# Editing an antibody Fv against a halobacterial CBS domain protein

Target, a CBS domain containing protein from Halobacteria: MLIKEIMTEDFAAVERNETLDRAVRAMLRDDVNHVVVEEGETPSAIITRRKVLHACYQTDSPLSEIPVSGFDRGFEAMIEPNTTALLAVGRIQNSEVSCLPVVDEMEVLGILTKDDIIDNVSNITSDTLRRDDRRSEWTDA

Starting heavy and light chains, each numbered sequentially: VH: EVQLVESGGGLVQPGGSLRLSCAASGFTSRSFRSDWVRQAPGKGLEWVADVKMYRGKAIYNQRFKGRFTLSVDRSKNTLYLQMNSLRAEDTAVYYCARRRYFSERGRYWGQGTLVTVSS VL: DIQMTQSPSSLSASVGDRVTITCKASQDIKFRLAWYQQKPGKAPKLLIYSADELETGVPSRFSGSGSGTDFTLTISSLQPEDFATYYCQQTTKLSATFGQGTKVEIK

The two are predicted to dock like this:
């Protein structure tokens, strides 16, 4: 199962020139944990619930006074759409990222979230069984 | 410049077929949804079908089950609507539209192409 | 399939009036609702997305409210250019059905 088959393509977004209350509003109303920062509809970063909590803790400022542009620092990690979901689970488990931008030819096609993985767990479990068989594949003749 | 141009409309006999095209230009992203919306003369808007352009996965209004088929040519950035077994009630202006995800924010519409089904 | 029901089907109003149009969904759609304005011979124009977010360039006299199944479009002070037909559309990922429309006419 490939990432492009399970990724979130209709992700929530906020413009770089907006304030953090707009990102939090999107999180709450769309029931999502991640919002993509855009400049003129070009994705450039992801705001997570963790980053929101960190900003609130550090600034003692209302959400409406915290600029989204302070989060526009590029993507910390990314994944290609033709990567297997099994490999992506490993990337998420082995790092503290809660989602990964899915990037092809310098274009963000979507985001891979933990919910995407959970919603497809049965198919990923089947890939795990095939992964365990990969040692057999490399030794078969 | 961003444009959506529908084509392929015209006069067709009942029972006939017609293929509509929607050519997109000036768009740089492959991550969007495209859809067809129709409007019969003097009537309201009716959603026909849409597709995620990158994945090519389509969903349809069940009212058109089996008669209308949506397809995508990503290399030409073109959306097609194949309409078969046409009836007088299919007479409408057919709009192509492109939206950036479910929110409709920044949605683009074409000018529409008229389909007339008449003897 | 999600049915969208608008009320009223038509109304007559004068310039300066407050106009309210309602839209009811057959099931919970959260905030996934858009409002459109359409003038004769033109493609629809987006006014409101996500139930209450104003699209760029739309005058502030337009506002949307509601969630779940009940939604409202309000024009706080009707202008001559606002005489048109208005549509709601549910925008869930399952389908994208429209309400039947509400025609706003000059009194």

Nothing here is measured: every structure and outcome comes from computational prediction.

## Heavy chain unchanged, light F31I/D52E

How do these CDR-L1 and CDR-L2 edits affect the starting design, our first reference?

Prediction: A large loss. In the reference, light Phe31 rests against target Arg29, and light Asp52 forms salt bridges with target Arg25 and Arg29. Isoleucine lacks the flat ring and glutamate moves the charge outward. Either may matter, but the design has no reliable placement to inspect.

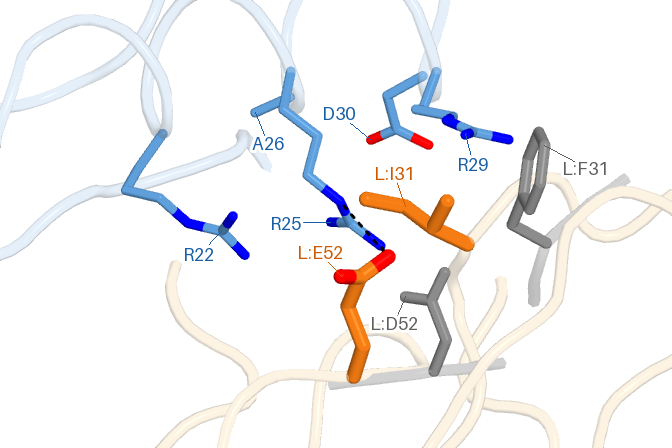
Light F31I/D52E near target Arg25 and Arg29, with old side chains gray, new ones orange and target residues blue. Here and below, any dashes link polar atoms that lie close in one sampled model; the text goes by what most predictions agree on, which may be fewer bonds.

## Heavy Y101F, light F31L/S50T

What follows from these conservative edits in CDR-H3, CDR-L1 and CDR-L2?

Prediction: The modelled interaction gets much weaker. In the reference, heavy Tyr101 lies against target Glu9, Asp10 and Phe11, while light Ser50 only grazes target Arg29. The edits remove the tyrosine hydroxyl and the light Phe31 ring and enlarge the serine. With the binding mode uncertain, the cause stays open.

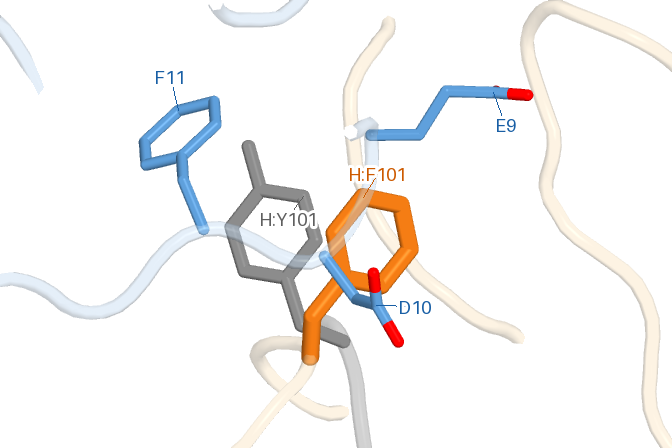
Heavy Y101F beside target Glu9, Asp10 and Phe11.

## Heavy S31R/R55H, light F31Y

What happens when CDR-H1, CDR-H2 and CDR-L1 change together?

Prediction: The design is computed to be favorable and becomes the reference. Heavy Ser31 hydrogen-bonds to the target Leu109 backbone; arginine instead reaches the target's Glu9 backbone, Phe11 and Glu38, forming a salt bridge with the last. Heavy His55 keeps the contact with target Glu5 but gives up the Glu9 salt bridge. Light Tyr31 still covers target Arg29. The binder also shifts, and no single edit can claim the gain.

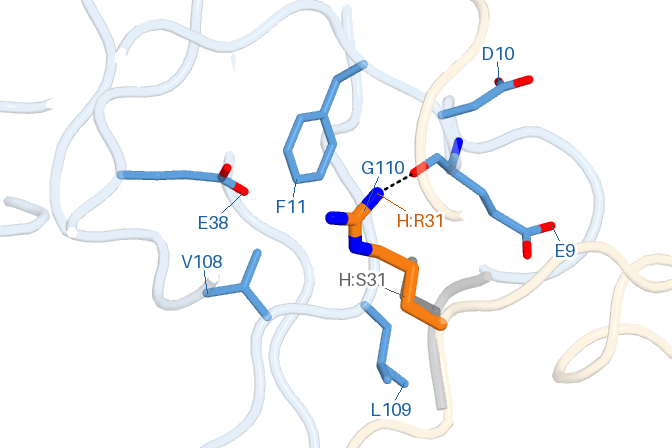
Heavy S31R among target Glu9, Phe11, Glu38 and Leu109.

## Heavy F32R

How does an arginine fare at this CDR-H1 position?

Prediction: The edit is predicted to be deleterious. Heavy Phe32 has no lasting target contact, and arginine adds a salt bridge to target Glu41. However, heavy Arg31 and Arg100 lose their hydrogen bonds to the backbones of target Glu9 and Glu41, respectively. The new pairing may cost its neighbors more than it adds.

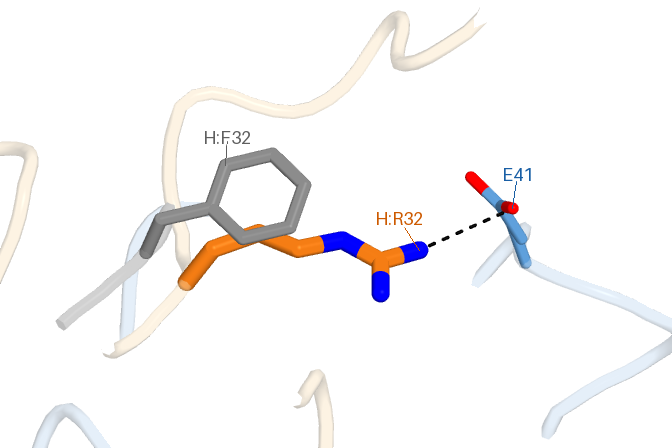
Heavy F32R beside target Glu41.

## Heavy S29E/R30F, light A51I

What if CDR-H1 takes an acid and a ring, and CDR-L2 a larger side chain?

Prediction: The predicted effect is strongly negative, and no convincing complex emerges. In the reference, heavy Ser29 hydrogen-bonds to target Glu107, and heavy Arg30 pairs with target Asp104 and Glu107. Adding an acid and removing a base probably suits this acidic patch poorly. Light Ala51 only brushes target Arg29, and isoleucine's share is unknown.

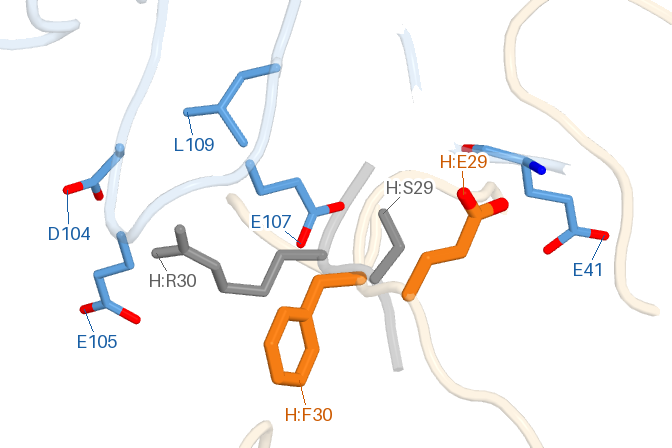
Heavy S29E/R30F near target Glu41, Asp104 and Glu107.

## Heavy R100I

What does a hydrophobic residue do here in CDR-H3?

Prediction: A loss. Heavy Arg100 forms a salt bridge with target Glu38 and a hydrogen bond to the Glu41 backbone. Isoleucine can only lean on Glu41. The binder shifts and heavy Tyr101 loses target Ala13 and Glu38, suggesting that the arginine also positions its loop.

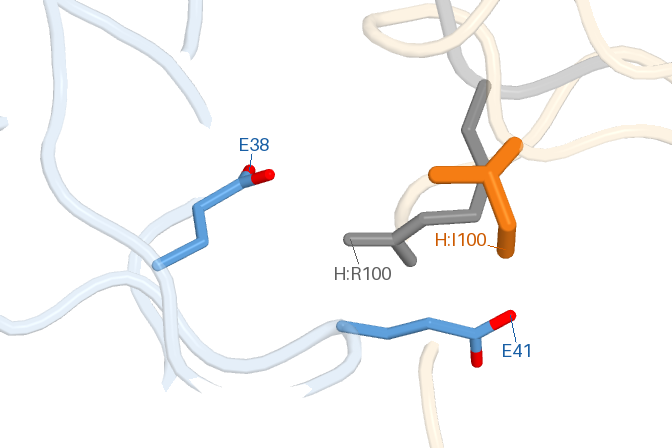
Heavy R100I beside target Glu38 and Glu41.

## Heavy R31S/F102V

How do smaller side chains in CDR-H1 and CDR-H3 compare?

Prediction: The modelled interaction gets stronger, making this the reference. Heavy Ser31 gives up arginine's salt bridge to target Glu38 but hydrogen-bonds to Glu9 and the Leu109 backbone. Where heavy Phe102 rests on target Asp10, valine makes backbone-to-backbone hydrogen bonds with Asp10 and Phe11 and nestles against Phe11, Ala12 and Asp30. Less bulk may let the loop approach closer, though the edits are not tested separately.

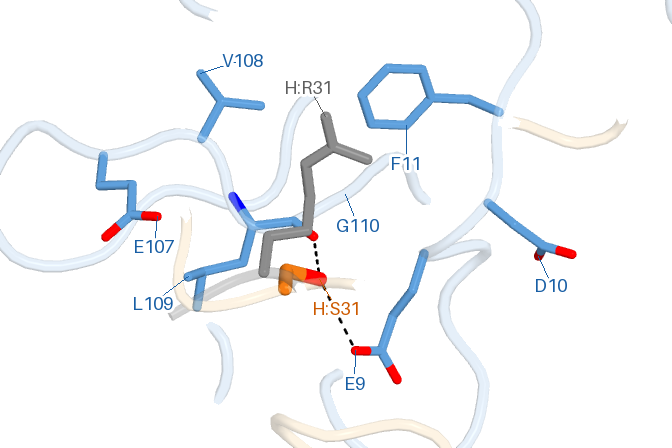
Heavy R31S near target Glu9, Phe11 and Leu109.

## Heavy R30K/R100D, light E53K

What comes of swapping charged residues in CDR-H1, CDR-H3 and CDR-L2?

Prediction: The design is computed to be highly unfavorable, with no dependable binding mode. Heavy Asp100 would face target Glu38, and light Lys53 would face target Arg22 and Arg25, both partners of the original glutamate. Repulsion is the likely problem. Heavy Lys30 retains its charge, and its own effect is unknown.

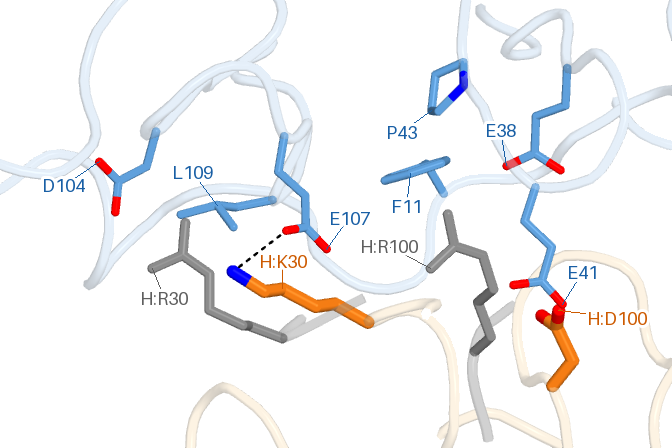
Heavy R30K/R100D near target Glu38, Glu41, Asp104 and Glu107.

## Light Y31F

What happens when this CDR-L1 residue returns to phenylalanine?

Prediction: The edit is predicted to be neutral, and the reference keeps tyrosine. Both rings lie against target Arg29, so the hydroxyl seems to contribute little.

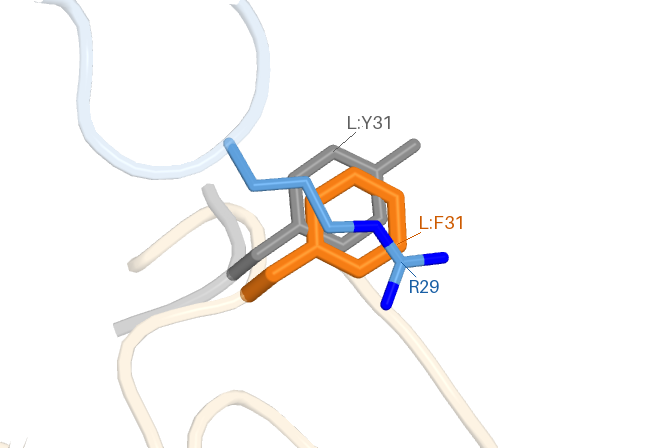
Light Y31F beside target Arg29.

## Heavy H55K, light Y31K/E53A

How do lysines in CDR-H2 and CDR-L1 fare alongside alanine in CDR-L2?

Prediction: A large loss, leaving the binder's position unresolved. Light Lys31 would put a positive charge by target Arg29, and light Ala53 cannot form salt bridges with target Arg22 and Arg25. Both plausibly hurt. Heavy Lys55 replaces a histidine touching target Glu5 and cannot be judged alone.

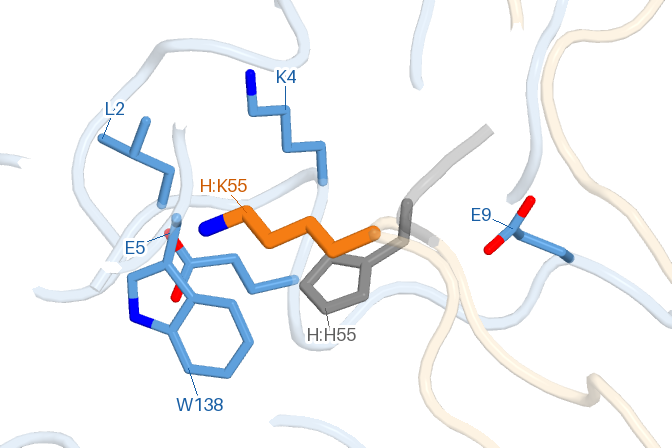
Heavy H55K, laid onto the earlier design's pose, near target Lys4, Glu5 and Glu9.

## Heavy R30N/K52H

What is the effect of shorter polar residues in CDR-H1 and CDR-H2?

Prediction: The modelled interaction gets far weaker. Heavy Asn30 keeps a backbone hydrogen bond to target Glu107 but loses arginine's salt bridges to Asp104 and Glu107. Heavy His52 loses lysine's hydrogen bond to the target Met7 backbone and scarcely reaches Glu9. Heavy Ser31 also loses its hydrogen bonds. Reduced reach and charge probably outweigh the contacts gained elsewhere.

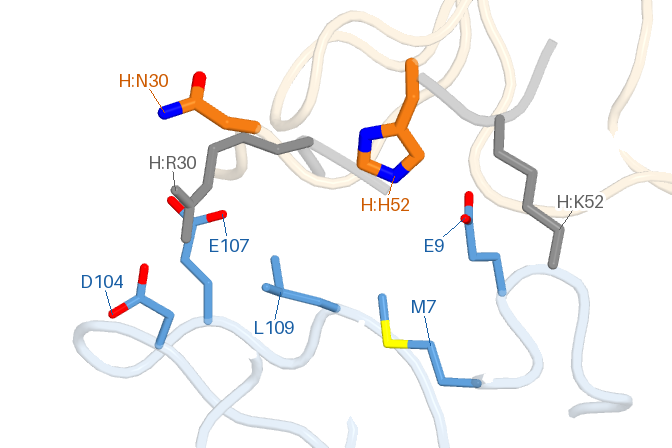
Heavy R30N/K52H near target Met7, Glu9, Asp104 and Glu107.

## Light Y31S/R32F

What if the aromatic ring moves one place along CDR-L1?

Prediction: The design is predicted to be strongly deleterious. Light Ser31 still touches target Arg29 and adds a hydrogen bond. Light Phe32 trades arginine's hydrogen bond to the target Asp30 backbone for packing on Arg29 and Asp30. Heavy Arg33 loses its salt bridge to target Asp10. These modest changes do not fully explain so large a drop.

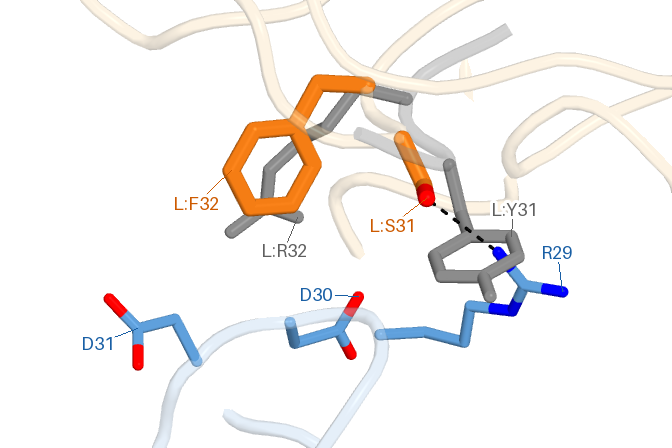
Light Y31S/R32F beside target Arg29, Asp30 and Asp31.

## Heavy S31L/K52Y/Y101L

How does the design respond to an edit in each heavy CDR?

Prediction: The predicted effect is negative. Heavy Leu31 touches target Glu107 and Leu109 but cannot make serine's hydrogen bonds. Heavy Tyr52 stays on target Glu9 and loses the bond to the Met7 backbone. As the binder shifts, heavy Leu101 sits by target Glu9 and Asp10, abandoning tyrosine's hydrogen bond to Glu38. Packing seems a poor substitute for these polar contacts.

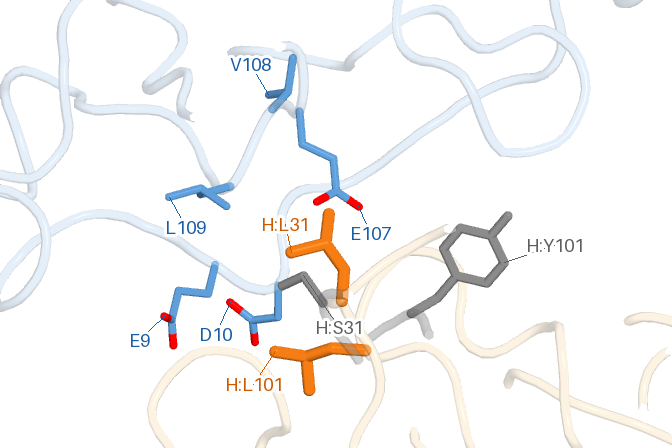
Heavy S31L/Y101L near target Glu9, Asp10 and Leu109, with the old binder laid onto the new pose.

## Heavy F32R

What does this CDR-H1 edit do in the current reference?

Prediction: It is predicted to be beneficial and is carried forward. Heavy Phe32 only skims target Glu9. Arginine lies along target Glu9, Asp10 and Phe11 and hydrogen-bonds to the Val108 and Leu109 backbones, although heavy Arg30 lets go of target Asp104.

The same edit is unfavorable in the earlier background with heavy Arg31 and Phe102. That arginine occupies much of this site, so its return to serine plausibly makes room.

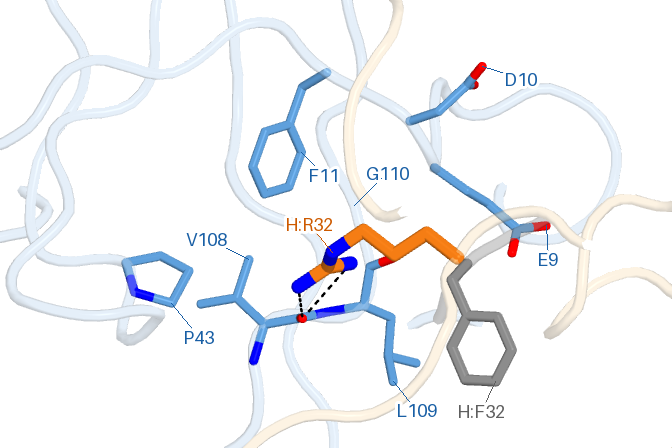
Heavy F32R among target Glu9, Asp10, Phe11, Val108 and Leu109.

## Heavy S29R/Y54I

What results from arginine in CDR-H1 and isoleucine in CDR-H2?

Prediction: The design is computed to be unfavorable. Heavy Ser29 now hydrogen-bonds to target Glu41, whereas arginine finds no steady partner. Heavy Tyr54 spans target Lys4, Met7, Pro81 and Leu109; isoleucine loses Lys4 and Pro81 while adding packing on Glu9. Either edit could account for the loss.

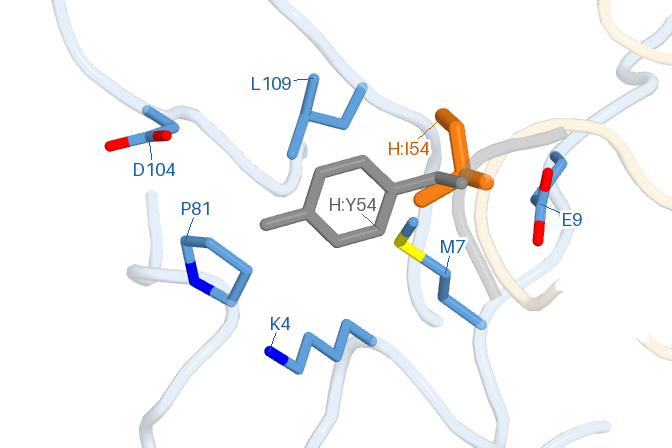
Heavy Y54I near target Lys4, Met7, Pro81 and Leu109.

## What this target wants from a binder

The best design carries heavy F32R/R55H/F102V and light F31Y, a large predicted gain over the start, with a confidently modelled interface.

Its sequence: VH: EVQLVESGGGLVQPGGSLRLSCAASGFTSRSRRSDWVRQAPGKGLEWVADVKMYHGKAIYNQRFKGRFTLSVDRSKNTLYLQMNSLRAEDTAVYYCARRRYVSERGRYWGQGTLVTVSS VL: DIQMTQSPSSLSASVGDRVTITCKASQDIKYRLAWYQQKPGKAPKLLIYSADELETGVPSRFSGSGSGTDFTLTISSLQPEDFATYYCQQTTKLSATFGQGTKVEIK

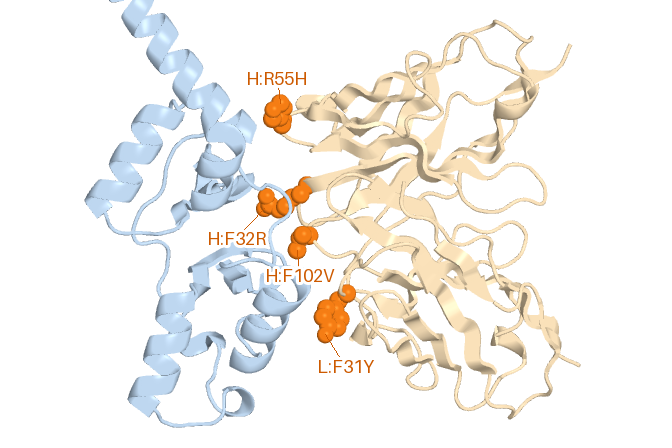
The final complex, with the target pale blue, the binder pale orange and side chains that differ from the start as orange spheres.

The predictions favor a basic heavy chain against the target's acidic surface: heavy Arg30 at target Glu107, heavy Arg33 and Arg99 at target Asp10, heavy Arg100 at target Glu38, and heavy Arg105 at target Glu15. The target's basic helix calls for the reverse, with light Asp52 and Glu53 facing target Arg22, Arg25 and Arg29, and either aromatic ring at light 31.

Fit matters too. The favored combination has small heavy Ser31 beside Arg32, which reaches the target backbone, and compact heavy Val102 against target Phe11. It retains heavy Ser29 and Lys52, the broad ring of heavy Tyr54, the hydrogen-bonding heavy Tyr101 and light Arg32. Most of these preferences come from combined edits and remain tentative.

The predictions argue against placing like charges face to face, trading polar anchors for hydrophobic packing, and crowding arginines into both heavy 31 and 32.